User: An isoleucine on one strand of my target sits where a nanobody's CDR2 and CDR3 loops meet. The target is the urease accessory protein UreE from an unclassified Planococcus, possibly just one domain of it.

Target sequence: MIIEKVVTNIEEMDKTEIGKRHIEKVYLESAYLVKRIQRVKTDHGNELGIRLKEARDLVAGDVLFMDDKNMIVIDVLSDDLIVISPRSINEMGNIAHQLGNRHLPAQFEGDDMLVQYDYLVEELLQEMGIPFKREDRKVKKAFRHIGHSHE

Starting nanobody: EVQLQASGGGFVQPGGSLRLSCAASGAISSSDAMGWFRQAPGKEREFVSAIREVFIELHYYADSVKGRFTISRDNSKNTVYLQMNSLRAEDTATYYCAWRRGTVNFDGDTYWGQGTQVTVSS

Folding the sequences together gives this model.
């Protein structure tokens, strides 16, 4: 089976419509969400090819296949994250600039900055006195590296 | 094979609270549904609540229990909980834990636990 488009996302569906269907999952590391062309395996052992015609990343919860009885849905494996909670715009600006100069990919949720765990980043945050915590979290979108502009 | 062990029933006065637990063993997928049904004497077994995970956690409730009951899951223990608040006499029933592969359509392929009694009376 070759998947050429994402049908919808689970977060856009009525939960009743989700509940009546049997679900298979494709578990991906978050880094693989950017791969529009890949061979994957469901948790039921079924192999399928993804070859998206649209220029977009996969997103956690994307529905790859749906009929009246069945769905195939992308789930994401957790990342080991540092969640940075700067106390001011000046602190956010400072840490974002420093990590950006190191070409570290980041995501932002509200007033928080998220990066993948790196002990050198942890040490930097401790030295700067910026509040942070380490946690496992499923991200919805991939961390995109700044230097990876070749597609 | 799935096996279910329900516990936490008891006697409680109207307005009181109880917490039911259901531990599952066997081959369990996160997309499988776990939930609760109840059966009062002389009545048919009726749906109460269900939970499943499809990237996000989905919760289902019968209209008669919305706002009073909360279903939750401990992902590390394959255990679901039913927190029952503001209990009423009509909540008196034997409560059964249920598991269904891949859907919340609890049909003839549903696995059932042994019941736990909940009695609400003054």
């Amino acid at each position: 089976m070759i998947i050429e488009k994402v049908v919808t996302n689970i977060e856009e569906m009525d939960k009743t419509e989700i509940g009546k269907r049997h679900i298979e999952k494709v578990y991906l590391e978050s880094a693989y969400l950017v791969k529009r062309i890949q061979r994957v395996k469901t948790d039921h052992g079924n192999e399928l090819g993804i070859r998206l015609k649209e220029a977009r990343d996969l997103v956690a919860g994307d529905v790859l296949f749906m009929d009246d009885k069945n769905m195939i849905v992308i789930d994401v494996l957790s990342d080991d994250l540092i969640v940075i909670s700067p106390r001011s715009i000046n602190e956010m600006g400072n840490i974002a600039h420093q990590l950006g100069n190191r070409h570290l990919p980041a995501q932002f949720e509200g007033d928080d900055m998220l990066v993948q765990y790196d002990y050198l980043v942890e040490e930097l945050l401790q030295e700067m006195g910026i509040p942070f915590k380490r946690e496992d979290r499923k991200v919805k979108k991939a961390f995109r590296h700044i230097g990876h502009s070749h597609e | 094979e799935v096996q279910l062990q329900a516990s936490g029933g008891g006697f409680v006065q109207p307005g009181g609270s109880l917490r039911l637990s259901c531990a599952a063993s066997g081959a369990i997928s996160s997309s499988d549904a776990m939930g609760w049904f109840r059966q009062a004497p002389g009545k048919e077994r009726e749906f109460v609540s269900a939970i499943r995970e499809v990237f996000i956690e989905l919760h289902y409730y019968a209209d008669s229990v919305k706002g009073r009951f909360t279903i939750s899951r401990d992902n590390s223990k394959n255990t679901v909980y039913l927190q029952m608040n503001s209990l009423r006499a009509e909540d008196t029933a034997t409560y059964y834990c249920a598991w269904r592969r891949g859907t919340v359509n609890f049909d003839g392929d549903t696995y059932w636990g042994q019941g736990t009694q909940v009695t609400v009376s003054s």

How does the nanobody sit on it?

Reply: That residue is the target's Ile23, numbering each chain sequentially without an antibody scheme. CDR3 pairs with its backbone, while CDR2 covers its side chain and reaches the neighbouring helices and loops. All the structures and binding outcomes here are computed, and none is measured.

User: The binder's Ile56, in CDR2, rests against the target's Ile10 and Glu11. What does I56A do?

Reply: It scores below the parent sequence, here the starting nanobody. The variant has no reliable docked position, so its contacts are unknown. Alanine probably offers too little surface to cover this helix.

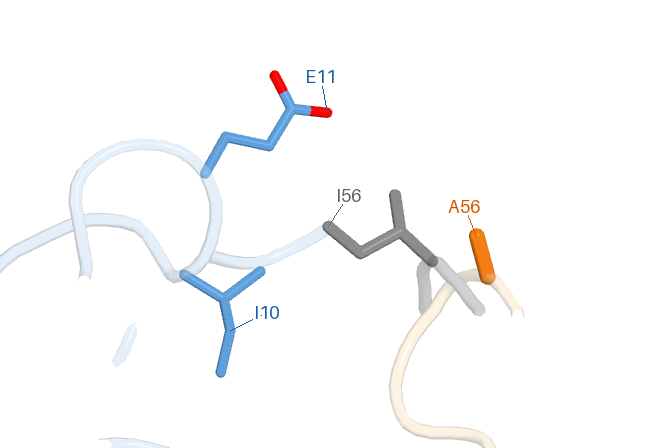
I56A beside the target's Ile10 and Glu11, with the old side chain gray, the new one orange and target residues blue. Dashes in these pictures mark polar contacts in a single prediction; the text goes by what most predictions agree on, which may be fewer bonds.

User: Next door, Phe55 lies against the target's Ala60, Gly61, Asp75, Val76 and Lys140. How about F55W?

Reply: F55W is predicted to boost binding greatly, and it joins the parent sequence. Tryptophan gives up Asp75, keeps the other contacts, reaches Ile10, Glu11 and Lys138, and hydrogen-bonds to Glu11. The larger ring likely spans this patch better, and it has an NH donor that phenylalanine lacks.

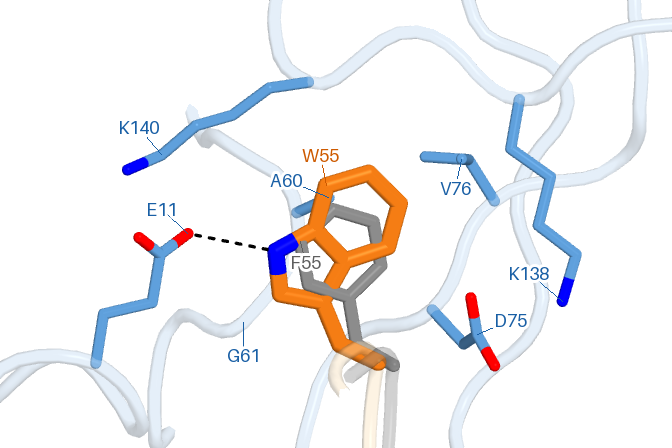
F55W among the target's Glu11, Ala60, Gly61, Asp75, Val76, Lys138 and Lys140.

User: In CDR3, Gly102 makes a backbone-to-backbone hydrogen bond with the target's Ile23. What happens with G102E?

Reply: This variant scores above the parent sequence, so Glu102 is carried forward alongside Trp55. The backbone bond survives, and the new side chain leans on the target's His44 and hydrogen-bonds to it. That seems to outweigh both the like charge of the nearby target Asp43 and a lost hydrogen bond from the binder's Ser30 to the target's Lys25.

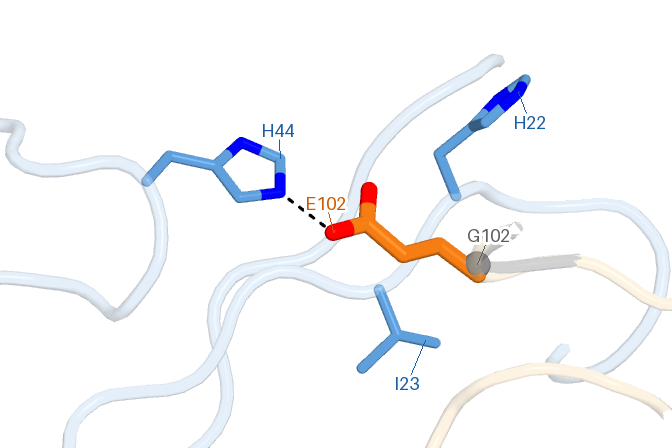
G102E with the target's His22, Ile23 and His44.

User: Asn105 in CDR3 only grazes the target's Gly19. What about N105D?

Reply: The variant scores far below the parent sequence. Aspartate grazes Gly19 just as asparagine does, so the contacts don't explain the drop.

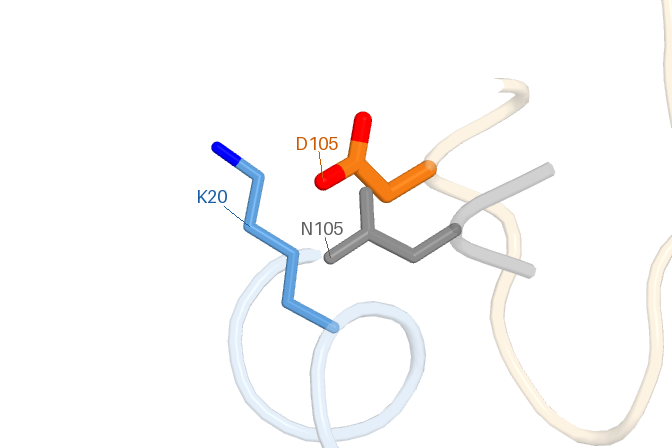
N105D near the target's Lys20.

User: Leu58 in CDR2 sits against the target's helical Ile18. How does L58F fare?

Reply: It is predicted to diminish binding sharply, and no dependable complex emerges. A rigid aromatic ring may fit poorly where leucine's branched tip meets the helix.

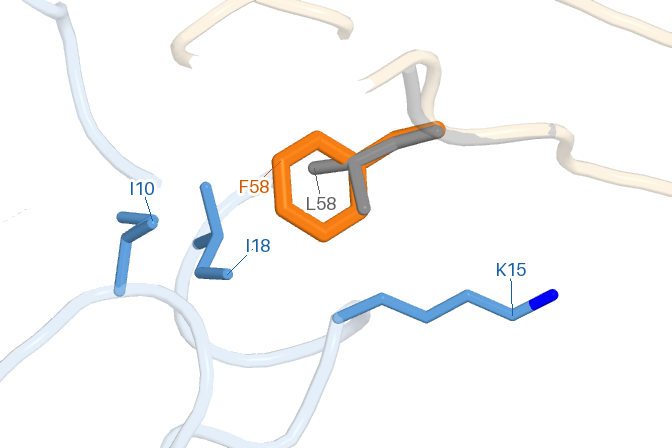
L58F overlaid on the parent's pose, with the target's Ile10, Lys15 and Ile18.

User: Arg52 in CDR2 lies against the target's Ile23. What is the call on R52G?

Reply: R52G scores well below the parent sequence, with its placement on the target uncertain. Removing the side chain may leave a gap beside Ile23, and glycine could also make CDR2 too flexible.

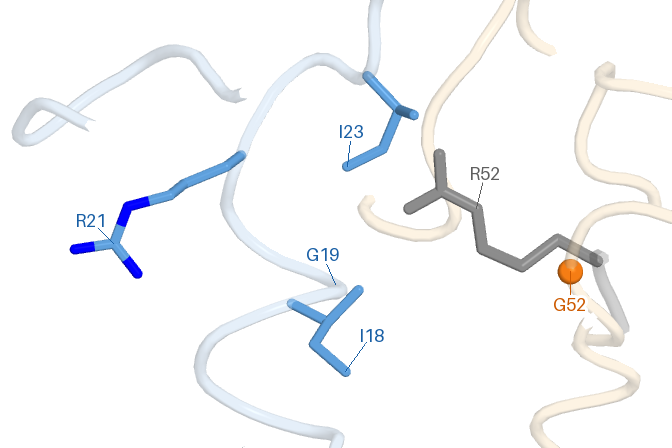
R52G overlaid on the parent's pose, with the target's Ile18, Gly19, Arg21 and Ile23.

User: Arg100 in CDR3 hydrogen-bonds to the target's His22. And R100K?

Reply: A large loss of binding is predicted, and the variant finds no convincing orientation. Lysine keeps the positive charge, so what matters is probably arginine's longer reach or its flat, hydrogen-bonding guanidinium group.

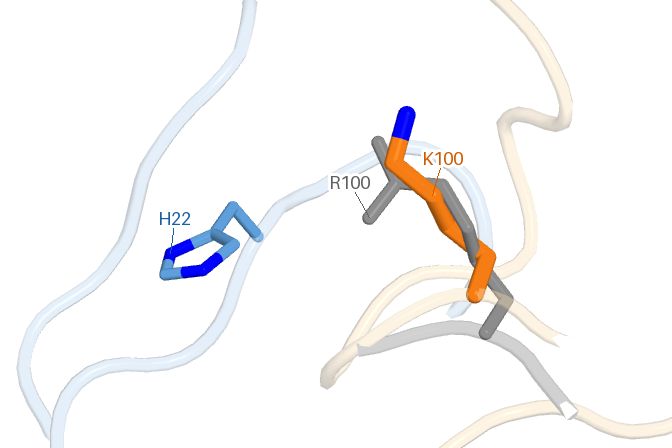
R100K next to the target's His22.

User: Back at Asn105, with its glancing contact on the target's Gly19, what does N105R do?

Reply: It scores far below the parent sequence and yields no trustworthy complex. Since both a negative and a positive replacement lose, the neutral amide may help shape the loop, though the contacts leave this unexplained.

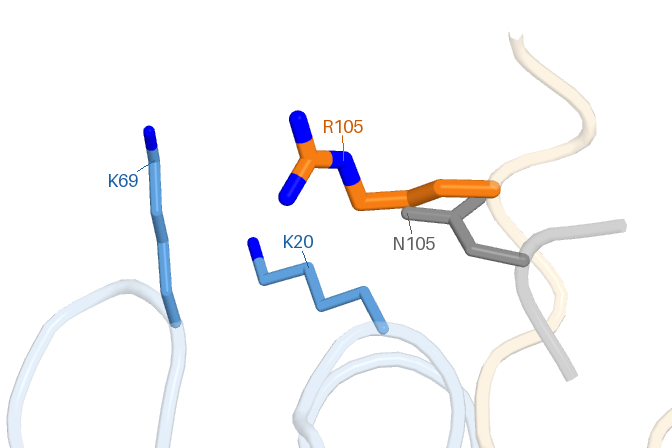
N105R with the target's Lys20 and Lys69.

User: Glu102 pairs with the backbone of the target's Ile23, touches and hydrogen-bonds to His44, and sits near Asp43. How does E102D compare?

Reply: It scores about level with the parent sequence, which keeps Glu102. Aspartate retains both hydrogen bonds, rests on His22 instead of His44, and is no longer close to Asp43. The binder's Ser30 also regains its bond to the target's Lys25. Either acid apparently serves as a partner for His44.

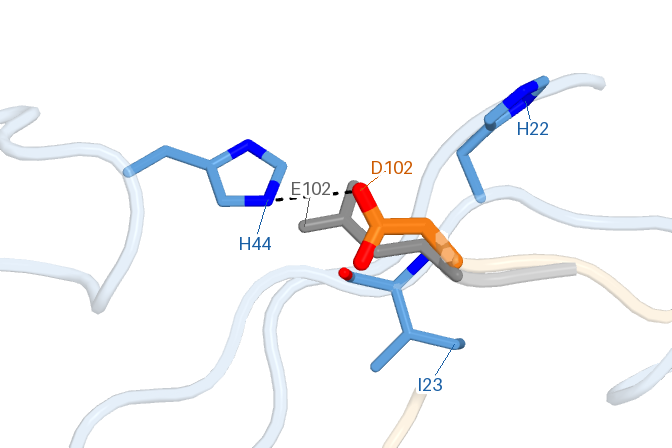
E102D with the target's His22, Ile23 and His44.

User: And E102F, at that same glutamate facing the target's Ile23, Asp43 and His44?

Reply: That mutation is predicted to diminish binding severely, leaving the docking unresolved. Phenylalanine's ring cannot replace the hydrogen bond to His44. Glycine lacks that bond too and still docks, so bulk is probably part of the problem.

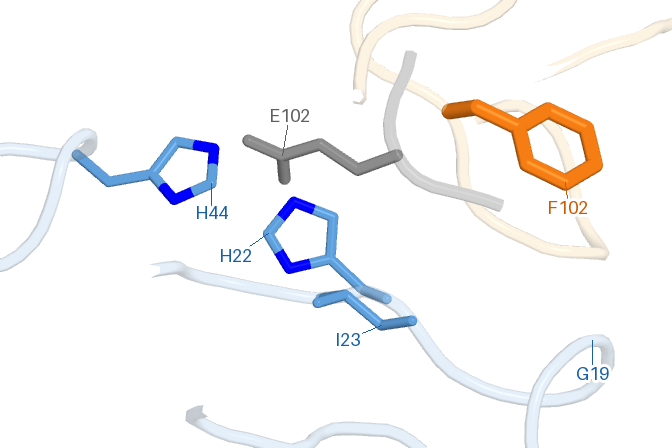
E102F amid the target's Gly19, His22, Ile23 and His44.

User: Thr103 in CDR3 hydrogen-bonds to the backbone of the target's Gly19 and touches His22. What comes of T103W?

Reply: The variant lands far below the parent sequence in score, and its contacts can't be read with confidence. Tryptophan removes the small hydroxyl and likely crowds a spot where the loop runs close to the target's backbone.

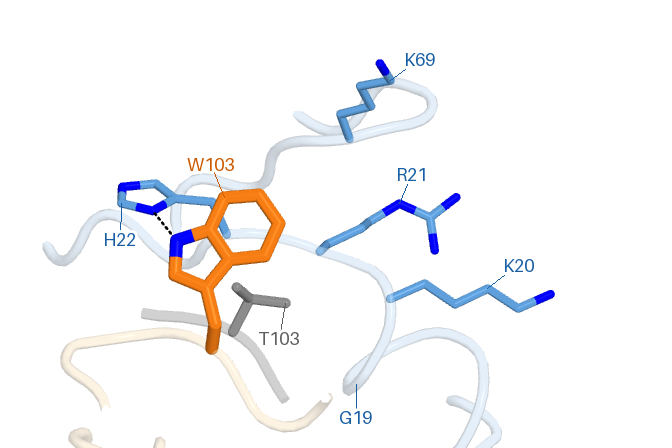
T103W with the target's Gly19, Lys20, Arg21, His22 and Lys69.

User: Its neighbour Val104 rests on the target's Gly19 and shares a backbone hydrogen bond with it. What about V104L?

Reply: Predicted binding falls steeply, and no clear arrangement of the two proteins results. Leucine is longer and branches farther from the backbone, so it may not lie as snugly against the end of this helix.

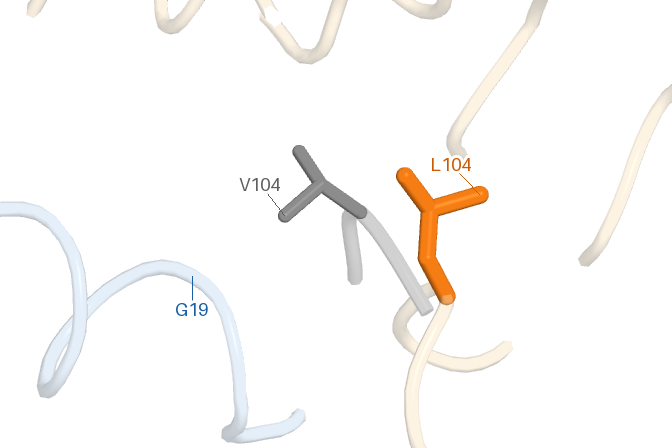
V104L beside the target's Gly19.

User: Val54 in CDR2 nestles among the target's Ile10, Ile23 and Val73. How does V54Y do?

Reply: V54Y scores much below the parent sequence and has no reliable fit to the target. Those side chains form a nonpolar pocket that is probably too tight for tyrosine and offers little to its hydroxyl.

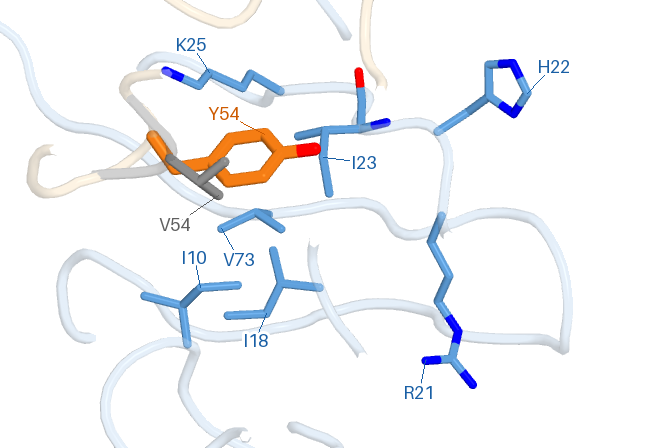
V54Y overlaid on the parent's pose, with the target's Ile10, Ile18, Arg21, His22, Ile23, Lys25 and Val73.

User: Returning to Leu58, which lies on the target's Ile18, what does L58T give?

Reply: It is expected to diminish binding greatly, again without a credible complex. Threonine is shorter and more polar. Taken with L58F, this suggests that Ile18 needs a nonpolar partner of about leucine's size and shape.

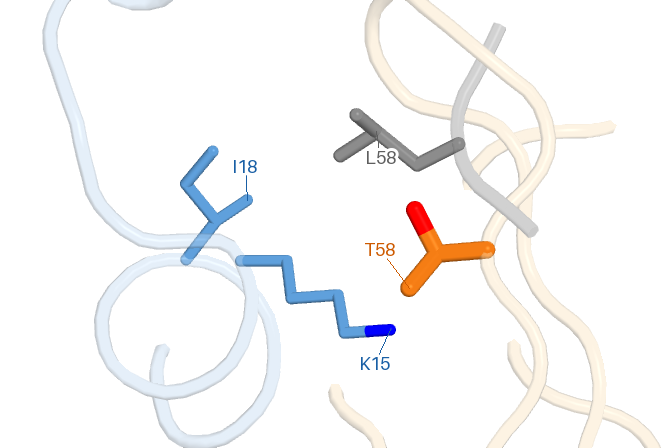
L58T near the target's Lys15 and Ile18.

User: At Arg52, which leans on the target's Ile23, what happens with R52I?

Reply: R52I scores far above the parent sequence and is carried forward. Isoleucine itself only brushes Ile23, and the gains appear elsewhere. The binder's Ser31 hydrogen-bonds to the target's Tyr27, Glu53 forms a salt bridge with the target's Lys138, and Trp55 reaches the target's Val139. Meanwhile Ile56 leaves the target's Ile10, and Val104 loses its backbone bond to Gly19. A compact, branched side chain may let the binder settle differently while still supporting CDR2 in a way glycine cannot.

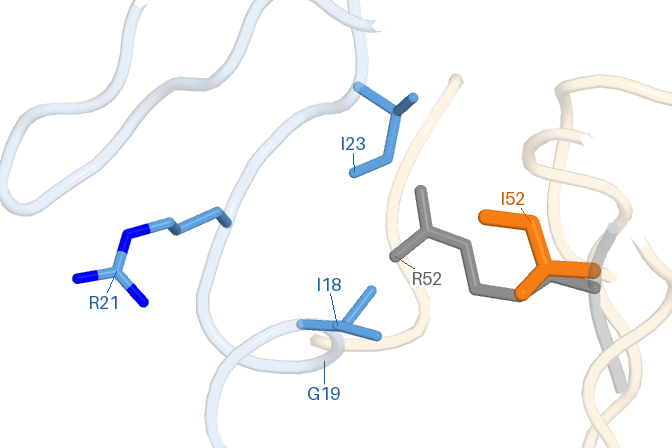
R52I with the target's Ile18, Gly19, Arg21 and Ile23.

User: Which design is best overall?

Reply: The one carrying R52I+F55W+G102E, which scores far above the starting nanobody and has a confidently predicted interface.

Final sequence: EVQLQASGGGFVQPGGSLRLSCAASGAISSSDAMGWFRQAPGKEREFVSAIIEVWIELHYYADSVKGRFTISRDNSKNTVYLQMNSLRAEDTATYYCAWRRETVNFDGDTYWGQGTQVTVSS

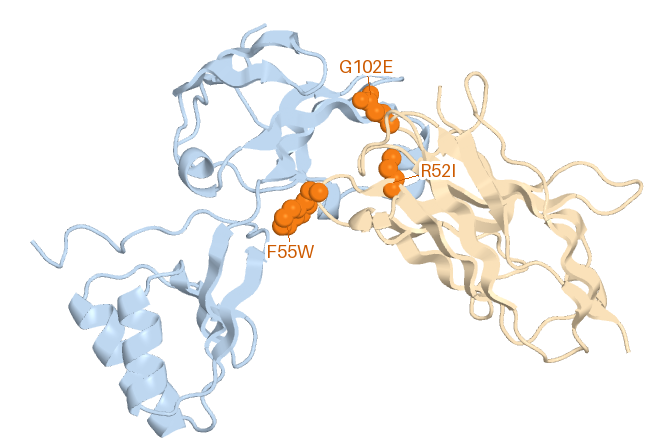
The whole final complex, with the target pale blue, the binder pale orange and the side chains at 52, 55 and 102 as orange spheres.

User: So what does this target want from a binder?

Reply: In CDR2, the predictions favor closely fitted nonpolar side chains. Small Val54 suits the pocket of the target's Ile10, Ile23 and Val73, while Ile56 and Leu58 cover the helices at Glu11 and Ile18. The place for a large ring is position 55, where tryptophan spreads from Ala60 and Val76 to Lys140 and hydrogen-bonds to Glu11. At 52, isoleucine is preferred to arginine, and its gain comes with a salt bridge from the binder's Glu53 to the target's Lys138.

In CDR3, they favor specific polar partners: Arg100 for the target's His22, glutamate or aspartate at 102 for His44, and Thr103 for the backbone around Gly19. Position 102 also pairs with the backbone of Ile23, and compact Val104 and neutral Asn105 are best kept.

The changes predicted to diminish binding, and so the ones to avoid, are aromatic rings at 54, 58, 102 or 103, cutting side chains back to Gly52, Ala56 or Thr58, and either charge at 105. Even the conservative R100K and V104L are disfavored, which suggests that this site depends on exact shape as well as chemical class.